User: The target is a Spy/CpxP family protein refolding chaperone from an unclassified Cupriavidus, possibly just one domain of it: MGPDMMGGGMGPGMMGGYGEGHGMGMGAQHWARIPGMNLSDEQRAKINRIADDTRKAHCTTVGAMMDQQARLRDLYGAQKPDEAAIDDTYKTIGKLRSQMYDSTVDAHKRMEAVLTKEQQDVLHRYWR
The starting design is a 77-residue minibinder: MAVLAYFFLDEWLPYLRLILENFKEAVKTGRHSKIAKEELKEVIEWMKEMLKELGDDSDEFKELFKEFKEIAEEFSK

Predicted complex (target, then binder):
């Protein structure tokens, strides 16, 4: 469990609302810290929109994960073992993990596509 | 990729804690399965790849990785 947050960090995965001066994950400020990046206002807006959309999708996936965690709790607490149901639940959890990974990779690719060729070269030199 | 490691750091830490709690419950009950062990192995290998990119940049991620490894040791008993 992440912090017991109520606002911009609702639930564990809803903590993506960490707006402040030290860069926030996928947002434009994260990219702007890279020396020589020099993002335009239009690029910042596009990157921030992609980040916001991705955060919203991740919140949905975390909610589904919490449902699966509750199901595991009930299955582990049950008087009769139900190994098939436990296995199915872990398979669903793995699928949800894969969805978050794919979404993160996709968001990064879309943000990188906002950059000019010169900016992409700066990025690749910085992160090798 | 280094940029991917930073994306995972901010977006995945709360999610990794949820996964960790699932595995702790499996150890506590002794009712863990082959699928649970396979999933834990995949998470650990993924975290190893992220640590190559992050190095010492996140104490919280390193702490979580340590906890996952402790669970894997419990599954081996």
């Amino acid at each position: 469990m992440g912090p017991d947050m109520m606002g911009g960090g609702m639930g564990p995965g809803m903590m993506g609302g960490y707006g402040e001066g030290h860069g926030m994950g996928m947002g434009a400020q994260h990219w702007a810290r890279i020396p020589g990046m020099n993002l335009s206002d239009e690029q910042r807006a596009k990157i921030n929109r992609i980040a916001d959309d991705t955060r919203k999708a991740h919140c949905t996936t975390v909610g589904a994960m919490m449902d699966q965690q509750a199901r595991l709790r009930d299955l582990y607490g049950a008087q009769k073992p139900d190994e098939a149901a436990i296995d199915d639940t872990y398979k669903t959890i793995g699928k949800l993990r894969s969805q978050m990974y794919d979404s993160t990779v996709d968001a990064h690719k879309r943000m990188e596509a906002v950059l000019t060729k010169e900016q992409q070269d700066v990025l690749h030199r910085y992160w090798r | 990729m280094a940029v991917l490691a930073y994306f995972f750091l901010d977006e995945w830490l709360p999610y990794l804690r949820l996964i960790l709690e699932n595995f702790k419950e499996a150890v506590k009950t002794g009712r863990h399965s082959k699928i649970a062990k396979e999933e834990l192995k995949e998470v650990i290998e993924w975290m190893k790849e992220m640590l190559k990119e992050l190095g010492d940049d996140s104490d919280e991620f390193k702490e979580l990785f340590k906890e996952f490894k402790e669970i894997a040791e419990e599954f081996s008993k």
How does it sit on the target?

Expert: The binder's first helix lies along the target's helices, with F7, F8, W12 and Y15 against a mostly nonpolar stretch that includes target W31, M65, M100, Y101 and T104. The following loop reaches target Y76, and the second helix forms salt bridges from E39 and E42 to target R97. Every structure and binding effect discussed here is a computational prediction, not a measurement. Each mutant is compared with the parent, meaning the best design so far.

User: Is there any binding penalty from D10Q with R31V?

Expert: None is predicted, and no bonus either, so the parent stays. Q10 rests on target G25, which D10 only grazes. V31 gives up arginine's hydrogen bonds to the backbone of target L75, Y76 and A78 but still touches target Y76 and P81, suggesting those bonds are dispensable.

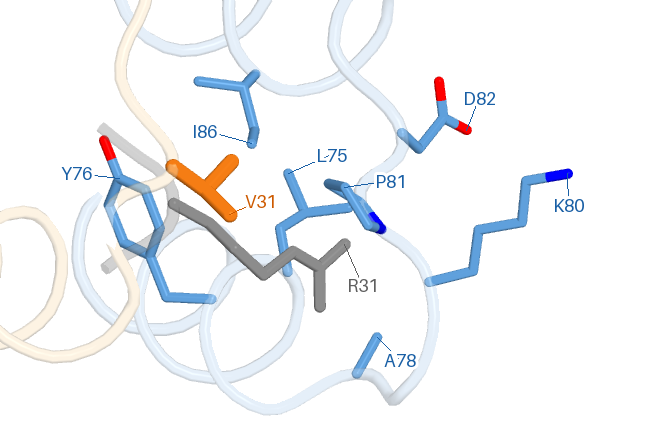
R31V near target L75, Y76, A78 and P81, with the old side chain gray, the new one orange and the target's residues blue. Dashes in these pictures mark polar contacts in a single prediction; the text follows the consensus of the predictions, so the two can differ.

User: True or false: F7L with L18I makes a weaker binder.

Expert: False; predicted binding barely shifts, and neither change is kept. The ring of F7 reaches target G25, M26, W31, T104 and M111, whereas the smaller leucine meets only M26. I18 retains target M65, M66 and Q69. The contacts don't explain why the loss at position 7 costs so little.

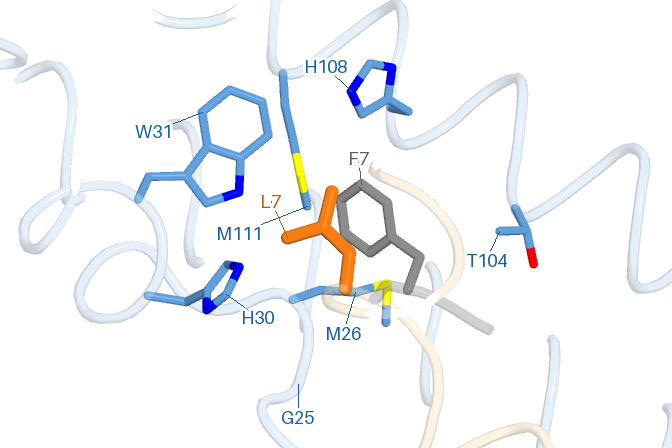
F7L among target G25, M26, W31, T104 and M111.

User: Does E25D bring stronger binding than the parent's?

Expert: No, modelled binding matches the parent's, and E25 stays. The shorter acid in the first helix still leans on target Y76, although binder R31 loses its hydrogen bond to the backbone of target L75.

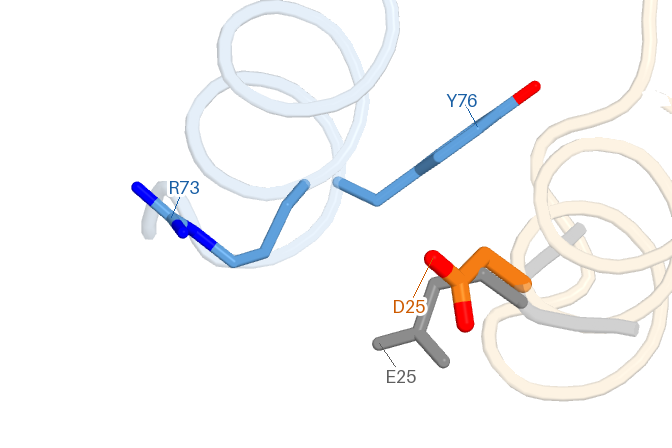
E25D beside target R73 and Y76.

User: Is the mutant with A2I and Y6W worse at binding?

Expert: No, it is predicted to be equivalent and is set aside. Near the binder's N-terminus, I2 touches target W127 as alanine does. The bulkier W6 leaves target H30 and W127 and merely brushes target M24, so the extra size brings no evident packing benefit.

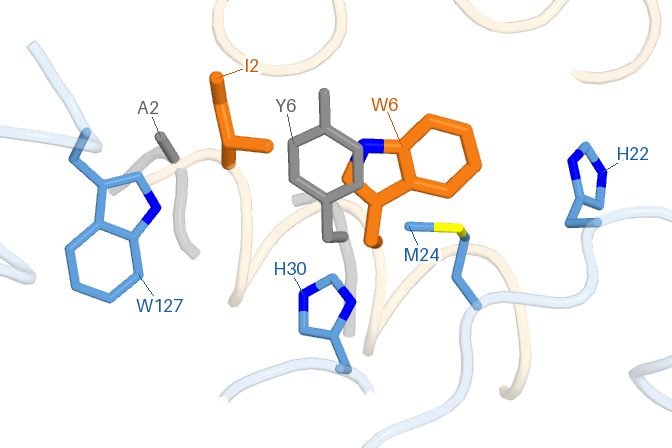
Y6W and A2I with target M24, H30 and W127.

User: Do W12V and R17W together carry a binding penalty?

Expert: Yes, a predicted penalty, so both are dropped. In the parent, W12 lies against target R97, M100 and Y101, while R17 has no lasting contact. The mutant cannot be placed on the target with confidence. Losing a broad aromatic face is a plausible cause, but R17W could also contribute.

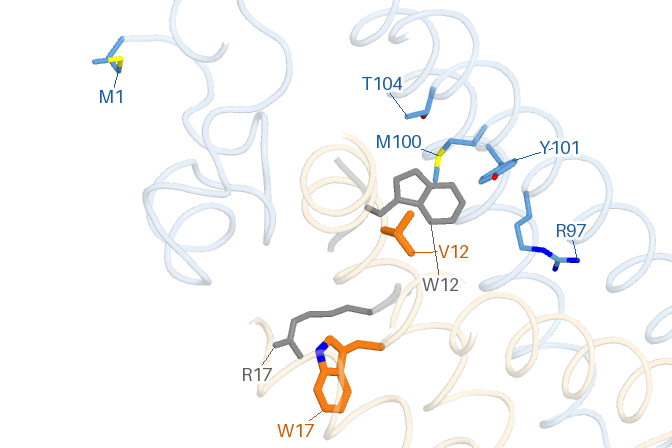
W12V and R17W with target R97, M100, Y101 and T104.

User: True or false: N22I weakens binding.

Expert: False; predicted binding becomes far stronger, and this mutant is the new parent. N22, in the first helix, touches target Q69 and L72. Isoleucine keeps Q69 and reaches target M65 and I93, probably because a branched hydrocarbon suits those nonpolar neighbors better than an amide does. The binder also shifts: L4 gains target Y101, F8 gains H108 and L9 gains M24, while A2, Y6 and F7 lose some contacts. The benefit may therefore extend beyond position 22.

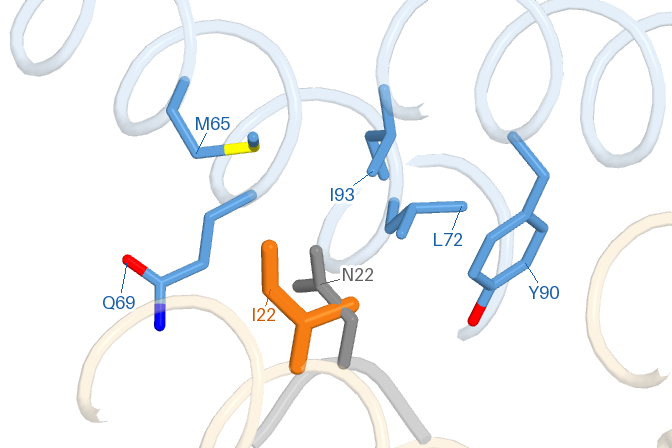
N22I among target M65, Q69, L72 and I93.

User: Does M1S with Y15F strengthen binding?

Expert: Yes, stronger binding is predicted, and both changes join the parent. F15 stays against target T61, M65, R97 and M100, giving up target V62 and tyrosine's hydrogen bonds to the backbone of target L96 and R97. S1 just grazes target H108, where M1 has no stable contact, and binder E11 gains a hydrogen bond to target H58. A plain ring may suit this methionine-lined site better, though neither change is tested alone.

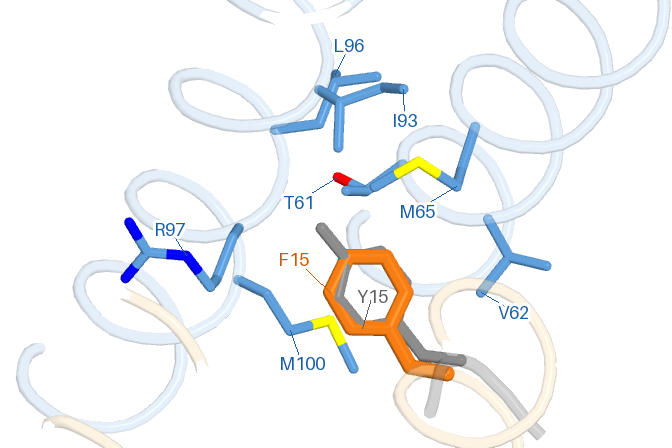
Y15F among target T61, V62, M65, L96, R97 and M100.

User: Is the mutant with D10A and R31Y a worse binder than this parent?

Expert: No, it is computed to be on a par, and the parent stands. A10 touches target M24 just as aspartate does. In the binder's loop, Y31 trades target Y76 for E83 and I86, apparently an even exchange.

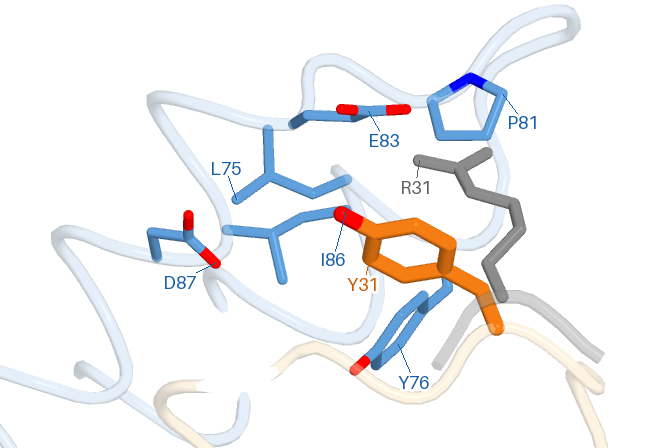
R31Y near target Y76, E83 and I86.

User: Any penalty from A5L with F7Y?

Expert: None in the predictions, but no gain, so neither is kept. Position 5 has no regular contact with the target as either residue. Y7 keeps target H30 and W127 but loses W31, and binder F8 loses target H108. Position 7 again appears tolerant.

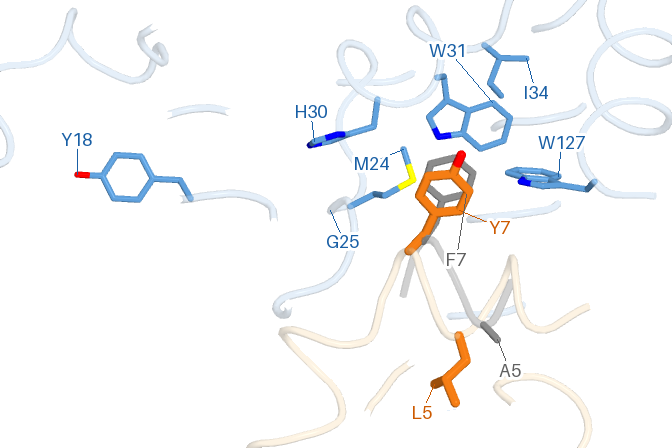
F7Y and A5L with target H30, W31 and W127.

User: True or false: D10Y makes the binder weaker.

Expert: True, it is predicted to be weaker, and the parent keeps D10. Both side chains touch M24 in the target's glycine-rich loop. Nearby, binder F7 gains target M26 and M111, while F8 loses target A107 and H108. The large ring may unsettle this end of the helix, though its own contacts don't explain the decline.

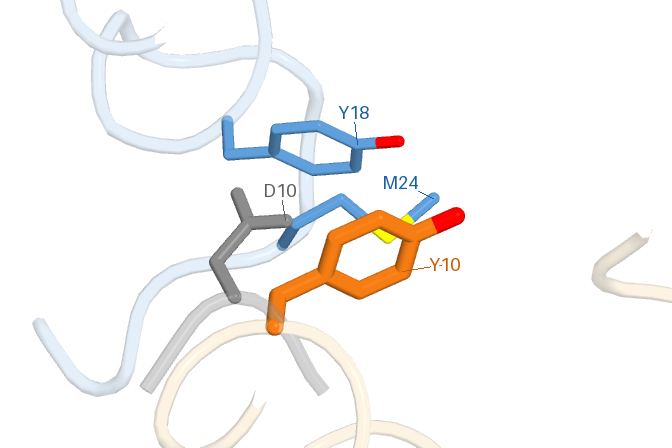
D10Y beside target Y18 and M24, with the old binder laid onto the new pose.

User: Does R31I improve on the parent's binding?

Expert: No, expected binding is level, so it is not adopted. Isoleucine keeps target Y76 and adds P81, and binder I22 picks up target Y90. This loop position evidently does not need a positive charge.

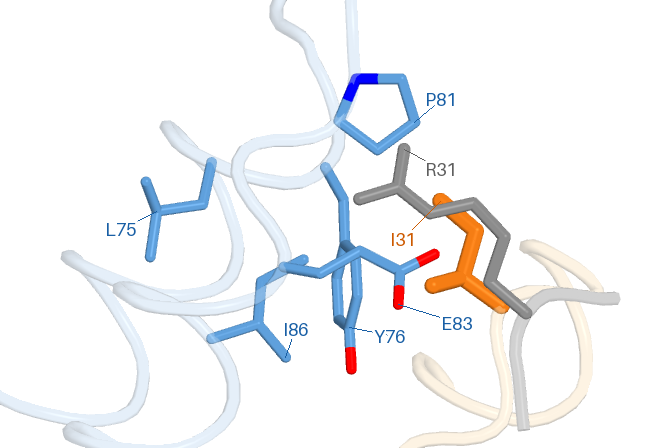
R31I near target Y76 and P81.

User: Is the mutant with F23Y and E42G worse?

Expert: No, the prediction is about the same, and the parent is unchanged. Either ring at position 23 rests on target Y90. In the second helix, E42 now hardly reaches target R97, so glycine probably has little contact to lose.

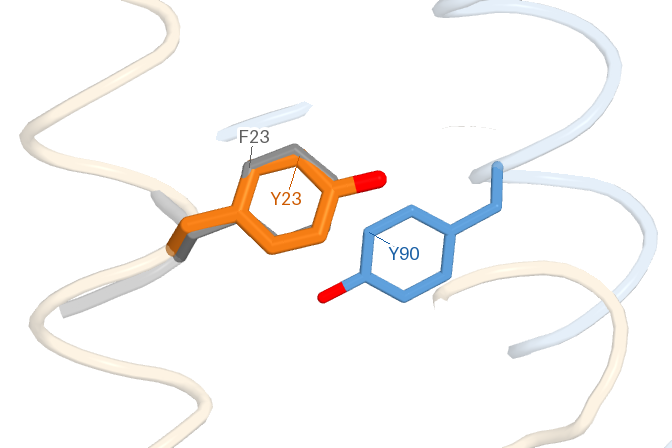
F23Y beside target Y90.

User: Is there a binding cost to L9M with L18I?

Expert: No cost is predicted, nor any benefit, and both are left behind. Neither residue at position 9 touches the target consistently in this comparison. I18 covers target M65 and M66 as leucine does, one aliphatic side chain standing in for another.

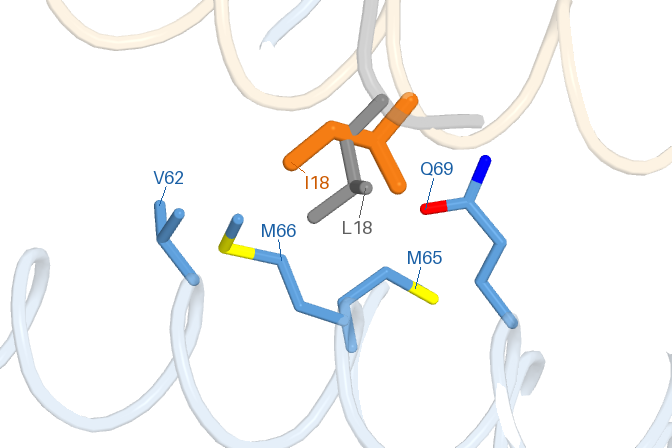
L18I near target V62, M65 and M66.

User: True or false: D10N with A36W weakens binding.

Expert: True, modelled binding weakens, so the parent stays. N10 exchanges packing on target M24 for a backbone hydrogen bond to target H22. In the second helix, W36 meets target Y90, as alanine already does. Tryptophan may be too bulky there, but either change could be responsible.

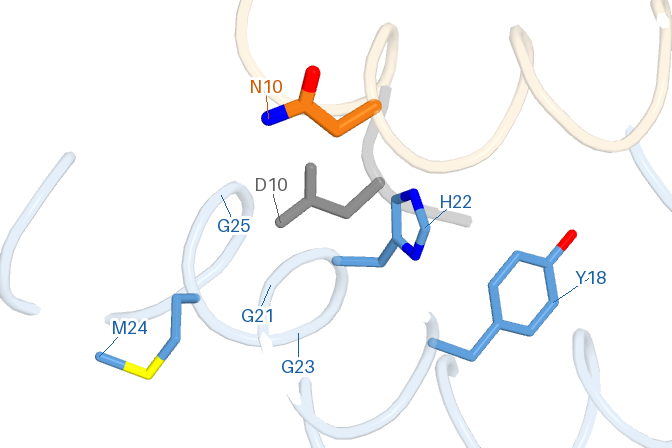
D10N beside target H22, G23 and M24.

User: Does L18K with E39Q give stronger binding?

Expert: No, it matches the parent in the predictions and is not carried forward. Lysine's long hydrocarbon stem still lies on target M65 and M66, and K18 adds a hydrogen bond to target Q69. Q39 loses the salt bridge to target R97 and the packing on target I93 and G94, and bonds to the backbone of target Y90 instead. Gains and losses may cancel.

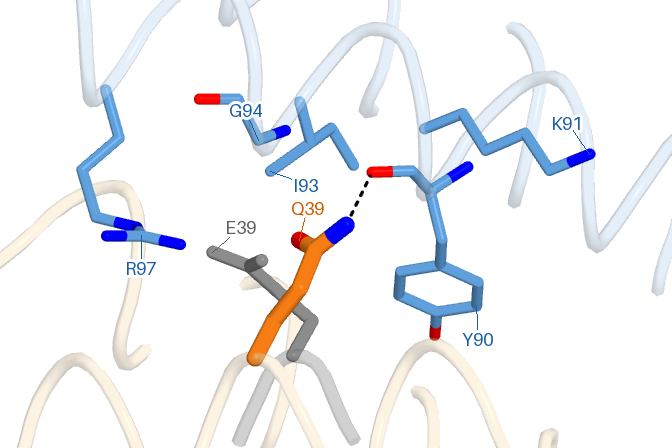
E39Q near target Y90, I93, G94 and R97.

User: Is the mutant with A2G and D10P worse than the parent?

Expert: No, it is predicted to bind better and becomes the parent. G2 loosens contact with target W127. P10 touches target Y18, M24 and G25, where aspartate meets only M24, and binder Y6 gains a backbone-to-backbone hydrogen bond with target G25. Binder E11 loses its hydrogen bond to target H58. Proline's compact, rigid ring may give the target's loop a surface to settle on, although A2G could share the credit.

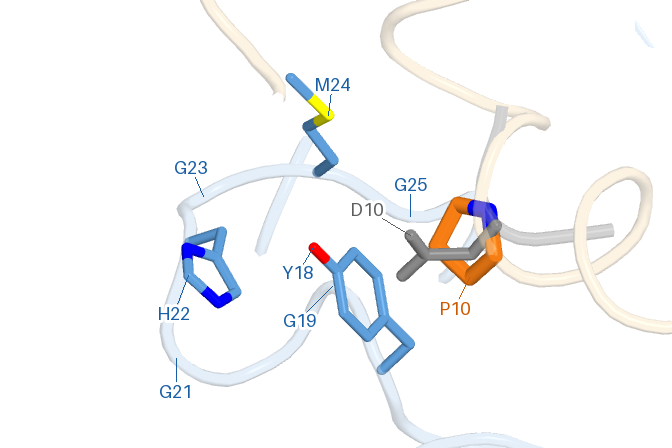
D10P beside target Y18, M24 and G25.

User: Any penalty from E11Y with W46L?

Expert: None is computed, and no bonus, so neither is retained. Y11 replaces a salt bridge to target R55 with packing on that residue, and keeps target M26 and H58. In the second helix, L46 touches target R97 and Y101 as tryptophan does. Preserved packing may be enough at both sites.

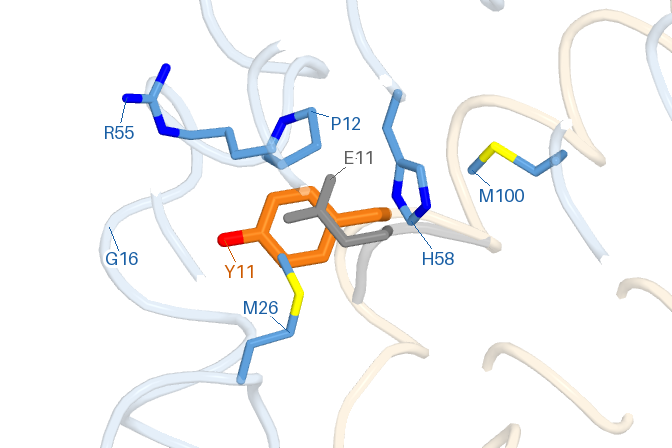
E11Y among target M26, R55 and H58.

User: True or false: F8T with I19L makes a weaker binder.

Expert: True, predicted binding is weaker, and both are dropped. F8 spans target M26, T104, A107 and H108, while the small, polar threonine reaches only T104. Binder Y6 and F7 also lose their backbone hydrogen bonds to target G25 and M26. Since L19 keeps isoleucine's contact with target M65, the missing ring is the likelier cause, though it is not isolated.

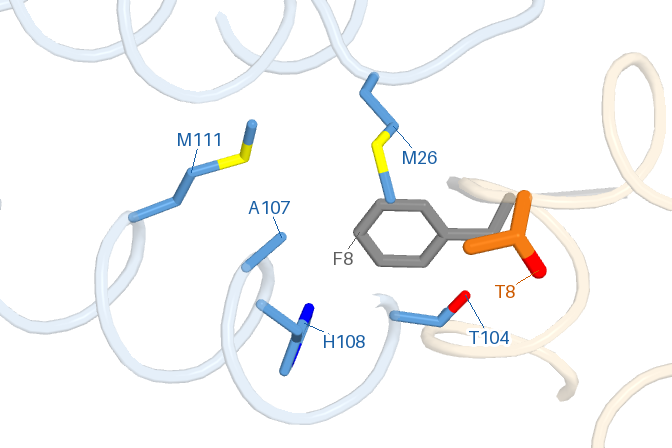
F8T among target M26, T104, A107 and H108.

User: Which design comes out best overall?

Expert: The one carrying M1S, A2G, D10P, Y15F and N22I. It is predicted to bind far better than the start, with a confidently modelled interface: SGVLAYFFLPEWLPFLRLILEIFKEAVKTGRHSKIAKEELKEVIEWMKEMLKELGDDSDEFKELFKEFKEIAEEFSK

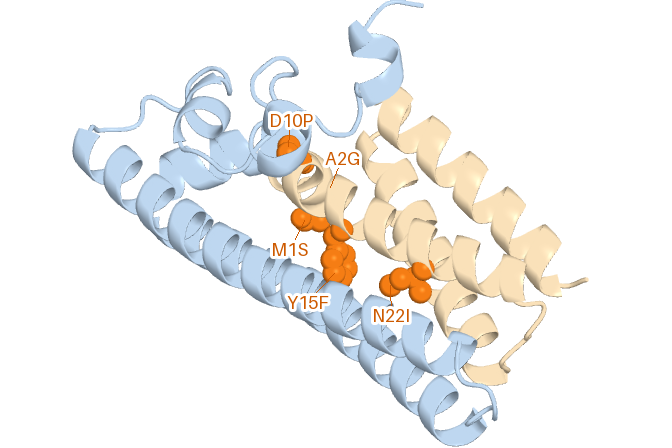
The whole final complex, with the target pale blue, the binder pale orange and the side chains that differ from the start as orange spheres.

User: What does this target want from a binder?

Expert: The predictions favor a largely nonpolar face on the first helix. The clearest preference is for isoleucine over asparagine at binder position 22, against target M65, Q69 and I93. Evidence from paired changes also favors phenylalanine at 15 near target M65 and M100, large aromatics at 8 and 12 around target T104, and proline at 10 against the target loop carrying Y18, M24 and G25.

Binder positions 7, 18 and 31 accept varied side chains, and the salt bridges from E11 and E39 appear replaceable, at least in the pairs tried. The predictions argue against tyrosine at 10 and, less certainly, against shrinking F8 or W12, or combining asparagine at 10 with tryptophan at 36.